Nanobody substitutions against a bacterial YhcH/YjgK/YiaL family protein

The starting design is a 125-residue nanobody that has no reliable predicted placement on its target, a bacterial protein of the YhcH/YjgK/YiaL family. Every structure and outcome here is computed, and none has been measured.

Target sequence: MIIDTLANMELYKDFNEKIYKGLTFLKETDVATLPVGRYDIDGDAVFALVQEYETKPLDECRWEAHYKYTDIQYVVQGAEQMGYTNIAGTTKTEDRPADDVYFLVAVGDLLQVKEGFFAVFTPEDAHMPGIAIEEPKPIKKVVIKVAL

Starting nanobody: QVQLQESGGGLVQAGGSLRLSCAASGRTSSINTVGWFRKAPGKEREFVAAISWSGGSTYYADSVKGRFAFSRDNAKNTVYLQMNSLKPEDTAVYYCVADSYGYDLQRSSESYDYWGQGTQVTVSS

Backbone model:
Amino acid sequence: MIIDTLANMELYKDFNEKIYKGLTFLKETDVATLPVGRYDIDGDAVFALVQEYETKPLDECRWEAHYKYTDIQYVVQGAEQMGYTNIAGTTKTEDRPADDVYFLVAVGDLLQVKEGFFAVFTPEDAHMPGIAIEEPKPIKKVVIKVAL
Amino acid sequence: QVQLQESGGGLVQAGGSLRLSCAASGRTSSINTVGWFRKAPGKEREFVAAISWSGGSTYYADSVKGRFAFSRDNAKNTVYLQMNSLKPEDTAVYYCVADSYGYDLQRSSESYDYWGQGTQVTVSS
């Protein structure tokens, strides 16, 4: 798991070629103006999902993990908390393989992710996105899916 | 936990219009996305459109883009799908769907937790 500001993206240039390609898209595209939808960066290997939603109380959020893709979750406007723990010691409760997602019972830490920051969650990282800091509020987020 | 009730289906001539309604009840504060799928005889379920519940952002399948439009009435927990310039190919059972998990509007039918019973739309030539 990684949390950093987009301004530090050059630290990750040699870490993973596809992750860096995703960070480059965030840097070079005015994502704040993009409509909600999917945007291909490198076909199914790297693509962006532009999302808008309202954050929720912790008890309405769900722990999830992925099989095939690493997430780069970049906050464009607003802020949320994201739960994090490693998948070791978690218990799968629901499986949606067609969407590359499964849900978990897990105990972890809450991390505040604000505008201009990204989090990287690999298939080893259980995460709980969309948590309201205080009150439910609008957020715009870009999720970049990076194929393993 | 969430119940969805469709209405507004019916028979219409090609080029005509219909307005579908989807009223949500139960634990509606947990809804992230509401959408429509359709099922025509002999075809797979097809994504039609989706709207974010709180933000009002919309996404449309290419086959309906420019002809179909979402709106909502927050006071009634209801979304509407205005269907204009209807074609015989739009004939299907239309299902309102909702999800409390996902934040992306373009997802498979297996992603949605809640399904309405469906409303028939028939477009005659």

Numbering runs sequentially along each chain, without an antibody numbering scheme. Substitutions are always in the nanobody, and each design is built on and compared with the current lead, initially the starting design.

1. S100 and Y103 lie in CDR3 and have no dependable contacts. What happens with S100Y and Y103M? Result: The design comes out behind in the prediction. Its placement remains uncertain, so contacts cannot explain the decline.

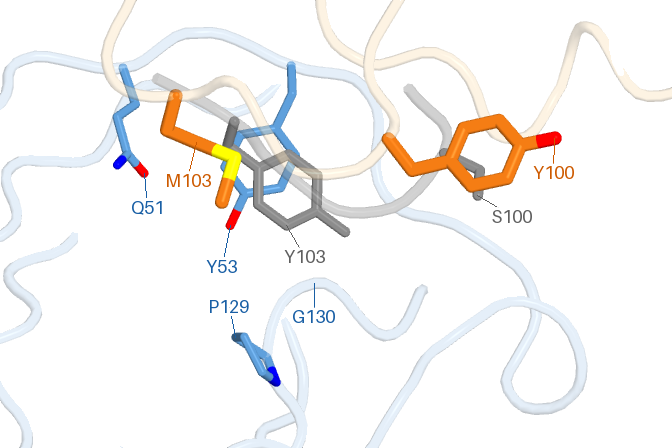
S100Y and Y103M with target Q51, Y53, P129 and G130; in all close-ups, old side chains are gray, new ones orange and target residues blue. These views use one predicted model apiece and draw its polar contacts as dashes; the discussion ignores those that don't recur across predictions.

2. S30, in CDR1, has no established partner. How does S30Y compare? Result: It is about level by the score, and the lead stands. Y30 hydrogen-bonds to target K56 through its backbone, an interaction that needs no aromatic ring.

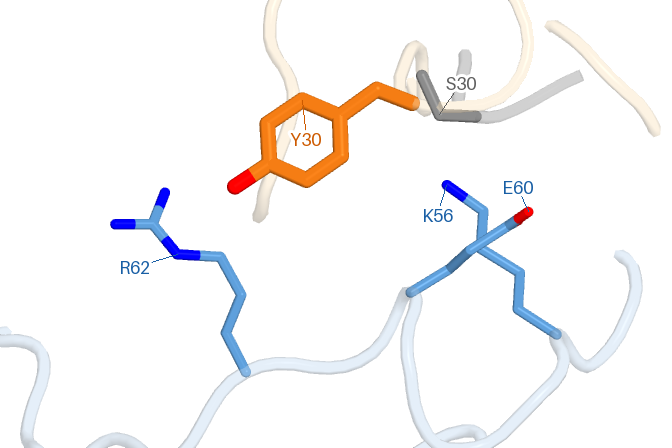
S30Y with target K56, E60 and R62.

3. Neither R27 in CDR1 nor Y103 in CDR3 has a defined contact. What do R27Y and Y103F do? Result: The prediction is essentially unchanged, and the pair is set aside. Removing a positive charge and the hydroxyl at 103 still leaves the nanobody without a settled position.

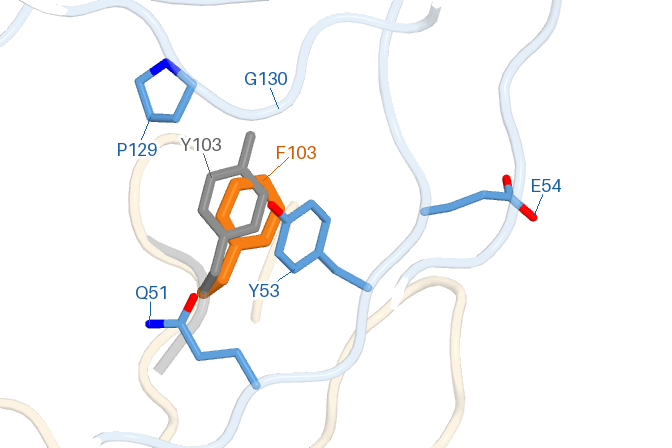
Y103F with target Q51, Y53, E54, P129 and G130.

4. S29 and N32, both in CDR1, also lack reliable contacts. How do S29N and N32P fare? Result: The design underperforms in silico. Proline restricts the backbone and removes a hydrogen-bonding side chain, but with no trustworthy placement the cause is unclear.

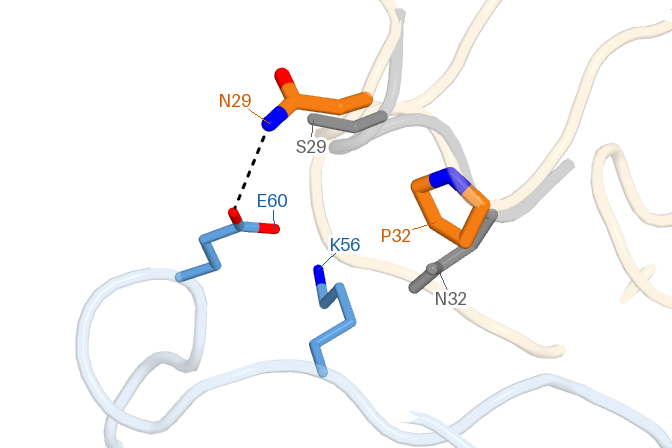
S29N and N32P with target K56 and E60.

5. The CDR3 serines S100 and S108 have no known partners. What follows from S100P and S108V? Result: The modelled interaction gets weaker. Both substitutions remove a hydroxyl, but the binding arrangement is still unresolved, and neither can be singled out.

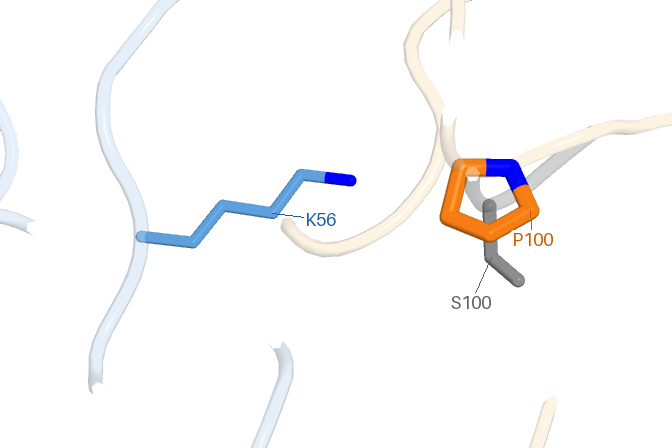
S100P with target K56.

6. S111, in CDR3, is likewise without a defined contact. What is the effect of S111E? Result: It is inferior by the score. Glutamate adds length and negative charge, but no convincing complex emerges to show which matters.

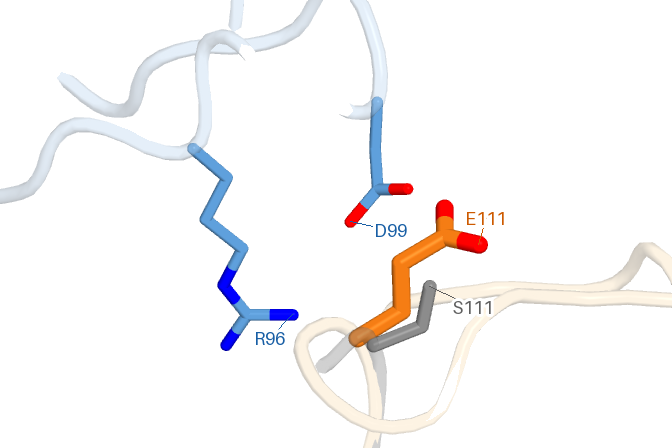
S111E with target R96 and D99.

7. G55 in CDR2 and S108 in CDR3 have no assignable contacts. What happens when each gains a methyl group, through G55A and S108T? Result: The design comes out far ahead in the prediction and becomes the current lead. A55 now rests against E52 and Y53 on a target strand, while T108 only grazes target D99. Alanine may steady CDR2 and supply a small packing surface, although the two substitutions are not tested separately.

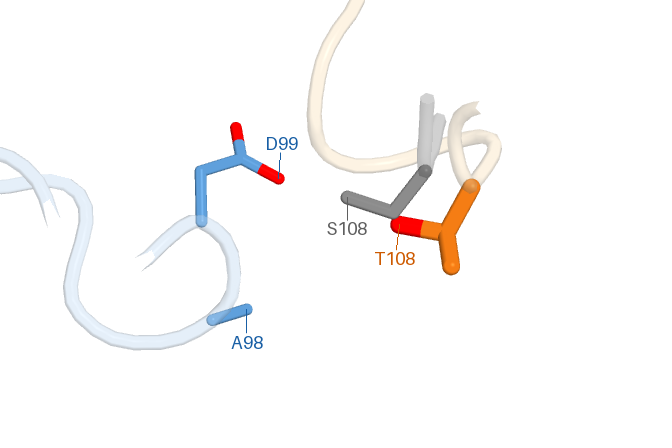
S108T with target A98 and D99.

8. T33, in CDR1, makes no persistent contact. D113, in CDR3, forms a salt bridge with target R96 but lies near the like-charged target E94. How do T33I and D113V compare? Result: The modelled interaction gets much stronger, and both are carried forward. I33 still has no persistent contact, and V113 just brushes R96. Nanobody Q106 gains a hydrogen bond to the backbone of target R38, while nanobody S30 loses its backbone bond to target K56. Relief of repulsion may outweigh the lost salt bridge, or I33 may help shape the loops.

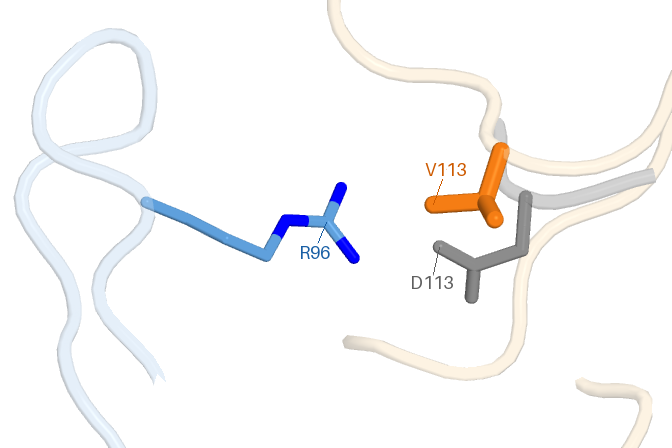
D113V with target R96.

9. S57, in CDR2, sits against target V36 and E52 and hydrogen-bonds to E52. What does S57N do? Result: It underperforms badly in silico. N57 hardly reaches either residue, and nanobody S52 loses its hydrogen bond to the E52 backbone. CDR3 gains a hydrogen bond from Y101 to target E64 and a salt bridge from R107 to target D99, but these evidently do not compensate. The larger amide probably disturbs the close fit of CDR2 against the strand.

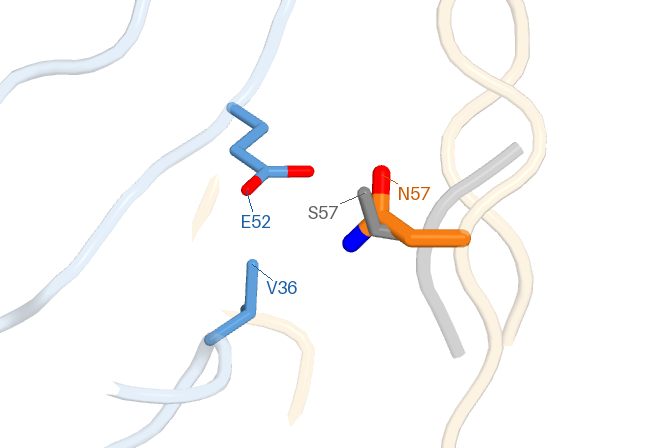
S57N with target V36 and E52.

10. Y59 in CDR2 lightly touches target V36, and L105 in CDR3 packs against it. How do Y59S and L105Y fare? Result: The design is far inferior by the score. Both positions keep similar contact with V36. Nanobody Y101 gains a hydrogen bond to target E64, while Q106 loses its bond to the target R38 backbone. Shrinking one side chain and enlarging the other may shift the loops, but the contacts do little to explain so large a drop.

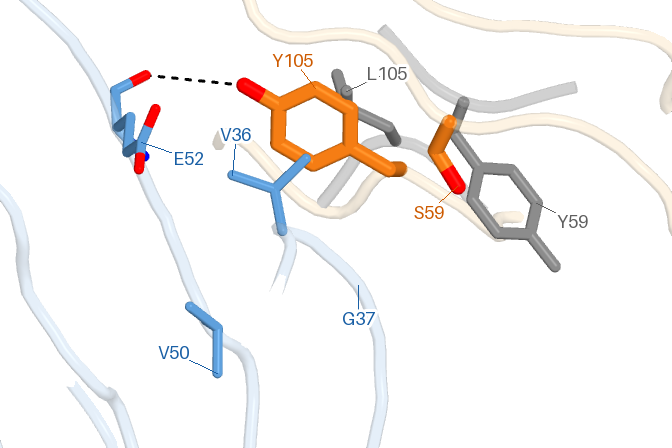
Y59S and L105Y with target V36, G37, V50 and E52.

11. In CDR3, Y103 lies against target Q51 and Y53, and D104 against target L49. What follows from Y103N and D104A? Result: The design falls far behind in the prediction and no longer docks reliably. Both side chains shrink, which plausibly removes packing against the strand, though their separate roles are unknown.

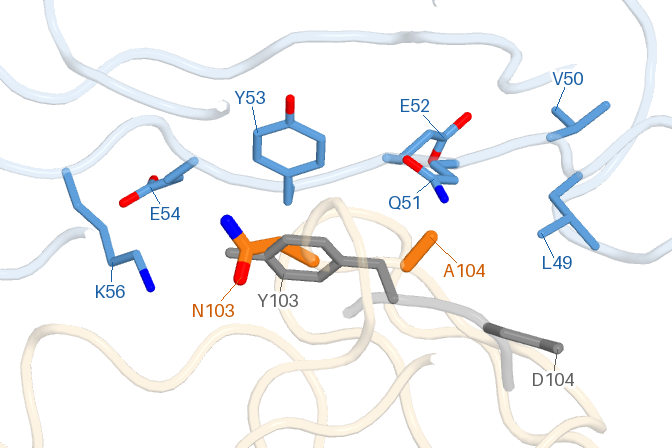
Y103N and D104A with target L49, Q51 and Y53 and neighboring residues.

12. A55 in CDR2 contacts target E52 and Y53, while Y101 in CDR3 packs against target V101 and F103. What is the effect of A55M and Y101W? Result: The modelled interaction gets much weaker, and the placement becomes uncertain. Both replacements are bulkier, so crowding at either site is a reasonable guess.

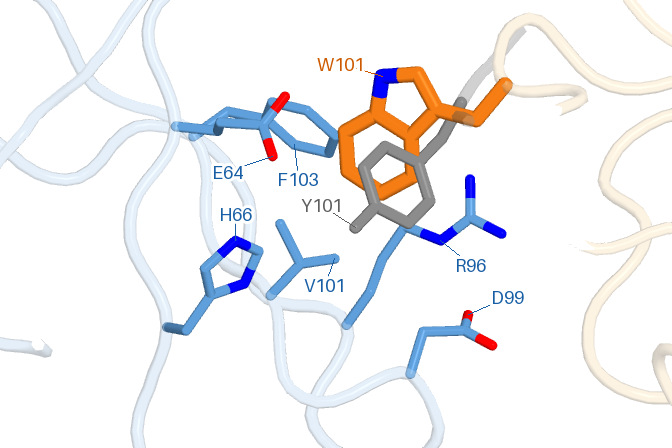
Y101W, laid onto the earlier design's pose, with target E64, H66, R96, V101 and F103.

13. Q106, in CDR3, lies against target G37 and hydrogen-bonds to the backbone of target R38. How does Q106S compare? Result: It outperforms the current lead in silico and replaces it. S106 only skims target R38 and L49, while nanobody Y59 now packs against G37. The shorter side chain may let Y59 settle closer, repaying the lost hydrogen bond.

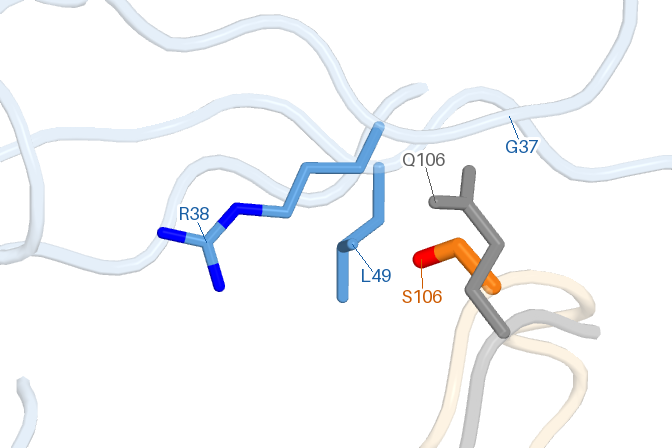
Q106S with target G37, R38 and L49.

14. In the current lead, Y101 of CDR3 hydrogen-bonds to target E64 and packs against target V101 and F103. What happens with Y101E? Result: The prediction holds about even, so tyrosine stays. E101 contacts target R62, R96 and F103 and forms a salt bridge with R62. Charge pairing appears to make up for the lost ring and hydrogen bond.

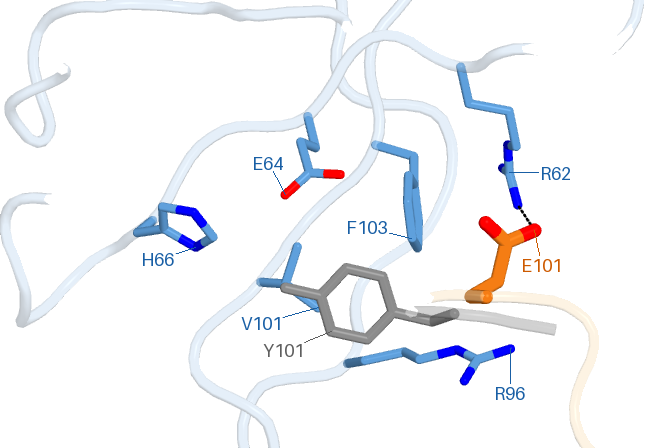
Y101E with target R62, E64, R96, V101 and F103.

15. In CDR3, D104 rests on target L49, and S106 lightly touches target R38 and L49. What do D104L and S106Y do? Result: The design comes out far behind in the prediction, with no dependable placement. Tyrosine may crowd a position where serine does better than glutamine, or the loop may need its aspartate.

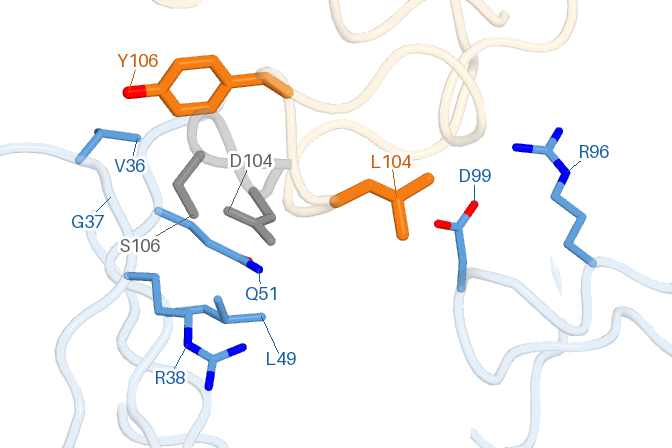
D104L and S106Y with target G37, R38 and L49 and nearby residues.

The best design overall is design 13, which carries T33I, G55A, Q106S, S108T and D113V. It is far superior to the start by the score, and its interface is predicted with confidence.

Final nanobody: QVQLQESGGGLVQAGGSLRLSCAASGRTSSINIVGWFRKAPGKEREFVAAISWSAGSTYYADSVKGRFAFSRDNAKNTVYLQMNSLKPEDTAVYYCVADSYGYDLSRTSESYVYWGQGTQVTVSS

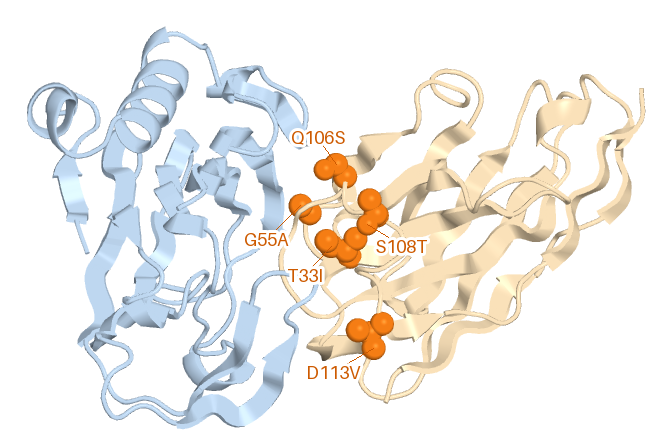
The final complex, with the target pale blue, the nanobody pale orange and the side chains that differ from the start as orange spheres.

The predictions favor a compact CDR2 against the target strand running through E52, Y53 and E54. Nanobody S52 and S54 hydrogen-bond to that strand's backbone, A55 packs against it, and S57 bonds to E52. Serine at 57 has the most direct support, since asparagine alone causes a large predicted loss. Nearby, nanobody Y59 covers target G37, and N32 of CDR1 hydrogen-bonds to target K56.

In CDR3, the favored design keeps aromatic Y103 on target Q51 and Y53, D104 on target L49, and L105 on target V36, with a small residue at 106. Position 101 accepts either tyrosine or glutamate. Target R96 forms a salt bridge with nanobody D99 and a hydrogen bond with the backbone of nanobody S111, although the like-charged nanobody R107 remains close to it. S111 also bonds to target D99.

The predictions argue against asparagine at 57 and, in the starting background, glutamate at 111. Less certainly, because the evidence comes from paired substitutions, they discourage bulk at 55, 105 and 106, tryptophan at 101, smaller residues at 59 and 103, and replacing D104. Close fit seems to matter more here than keeping every salt bridge or hydrogen bond.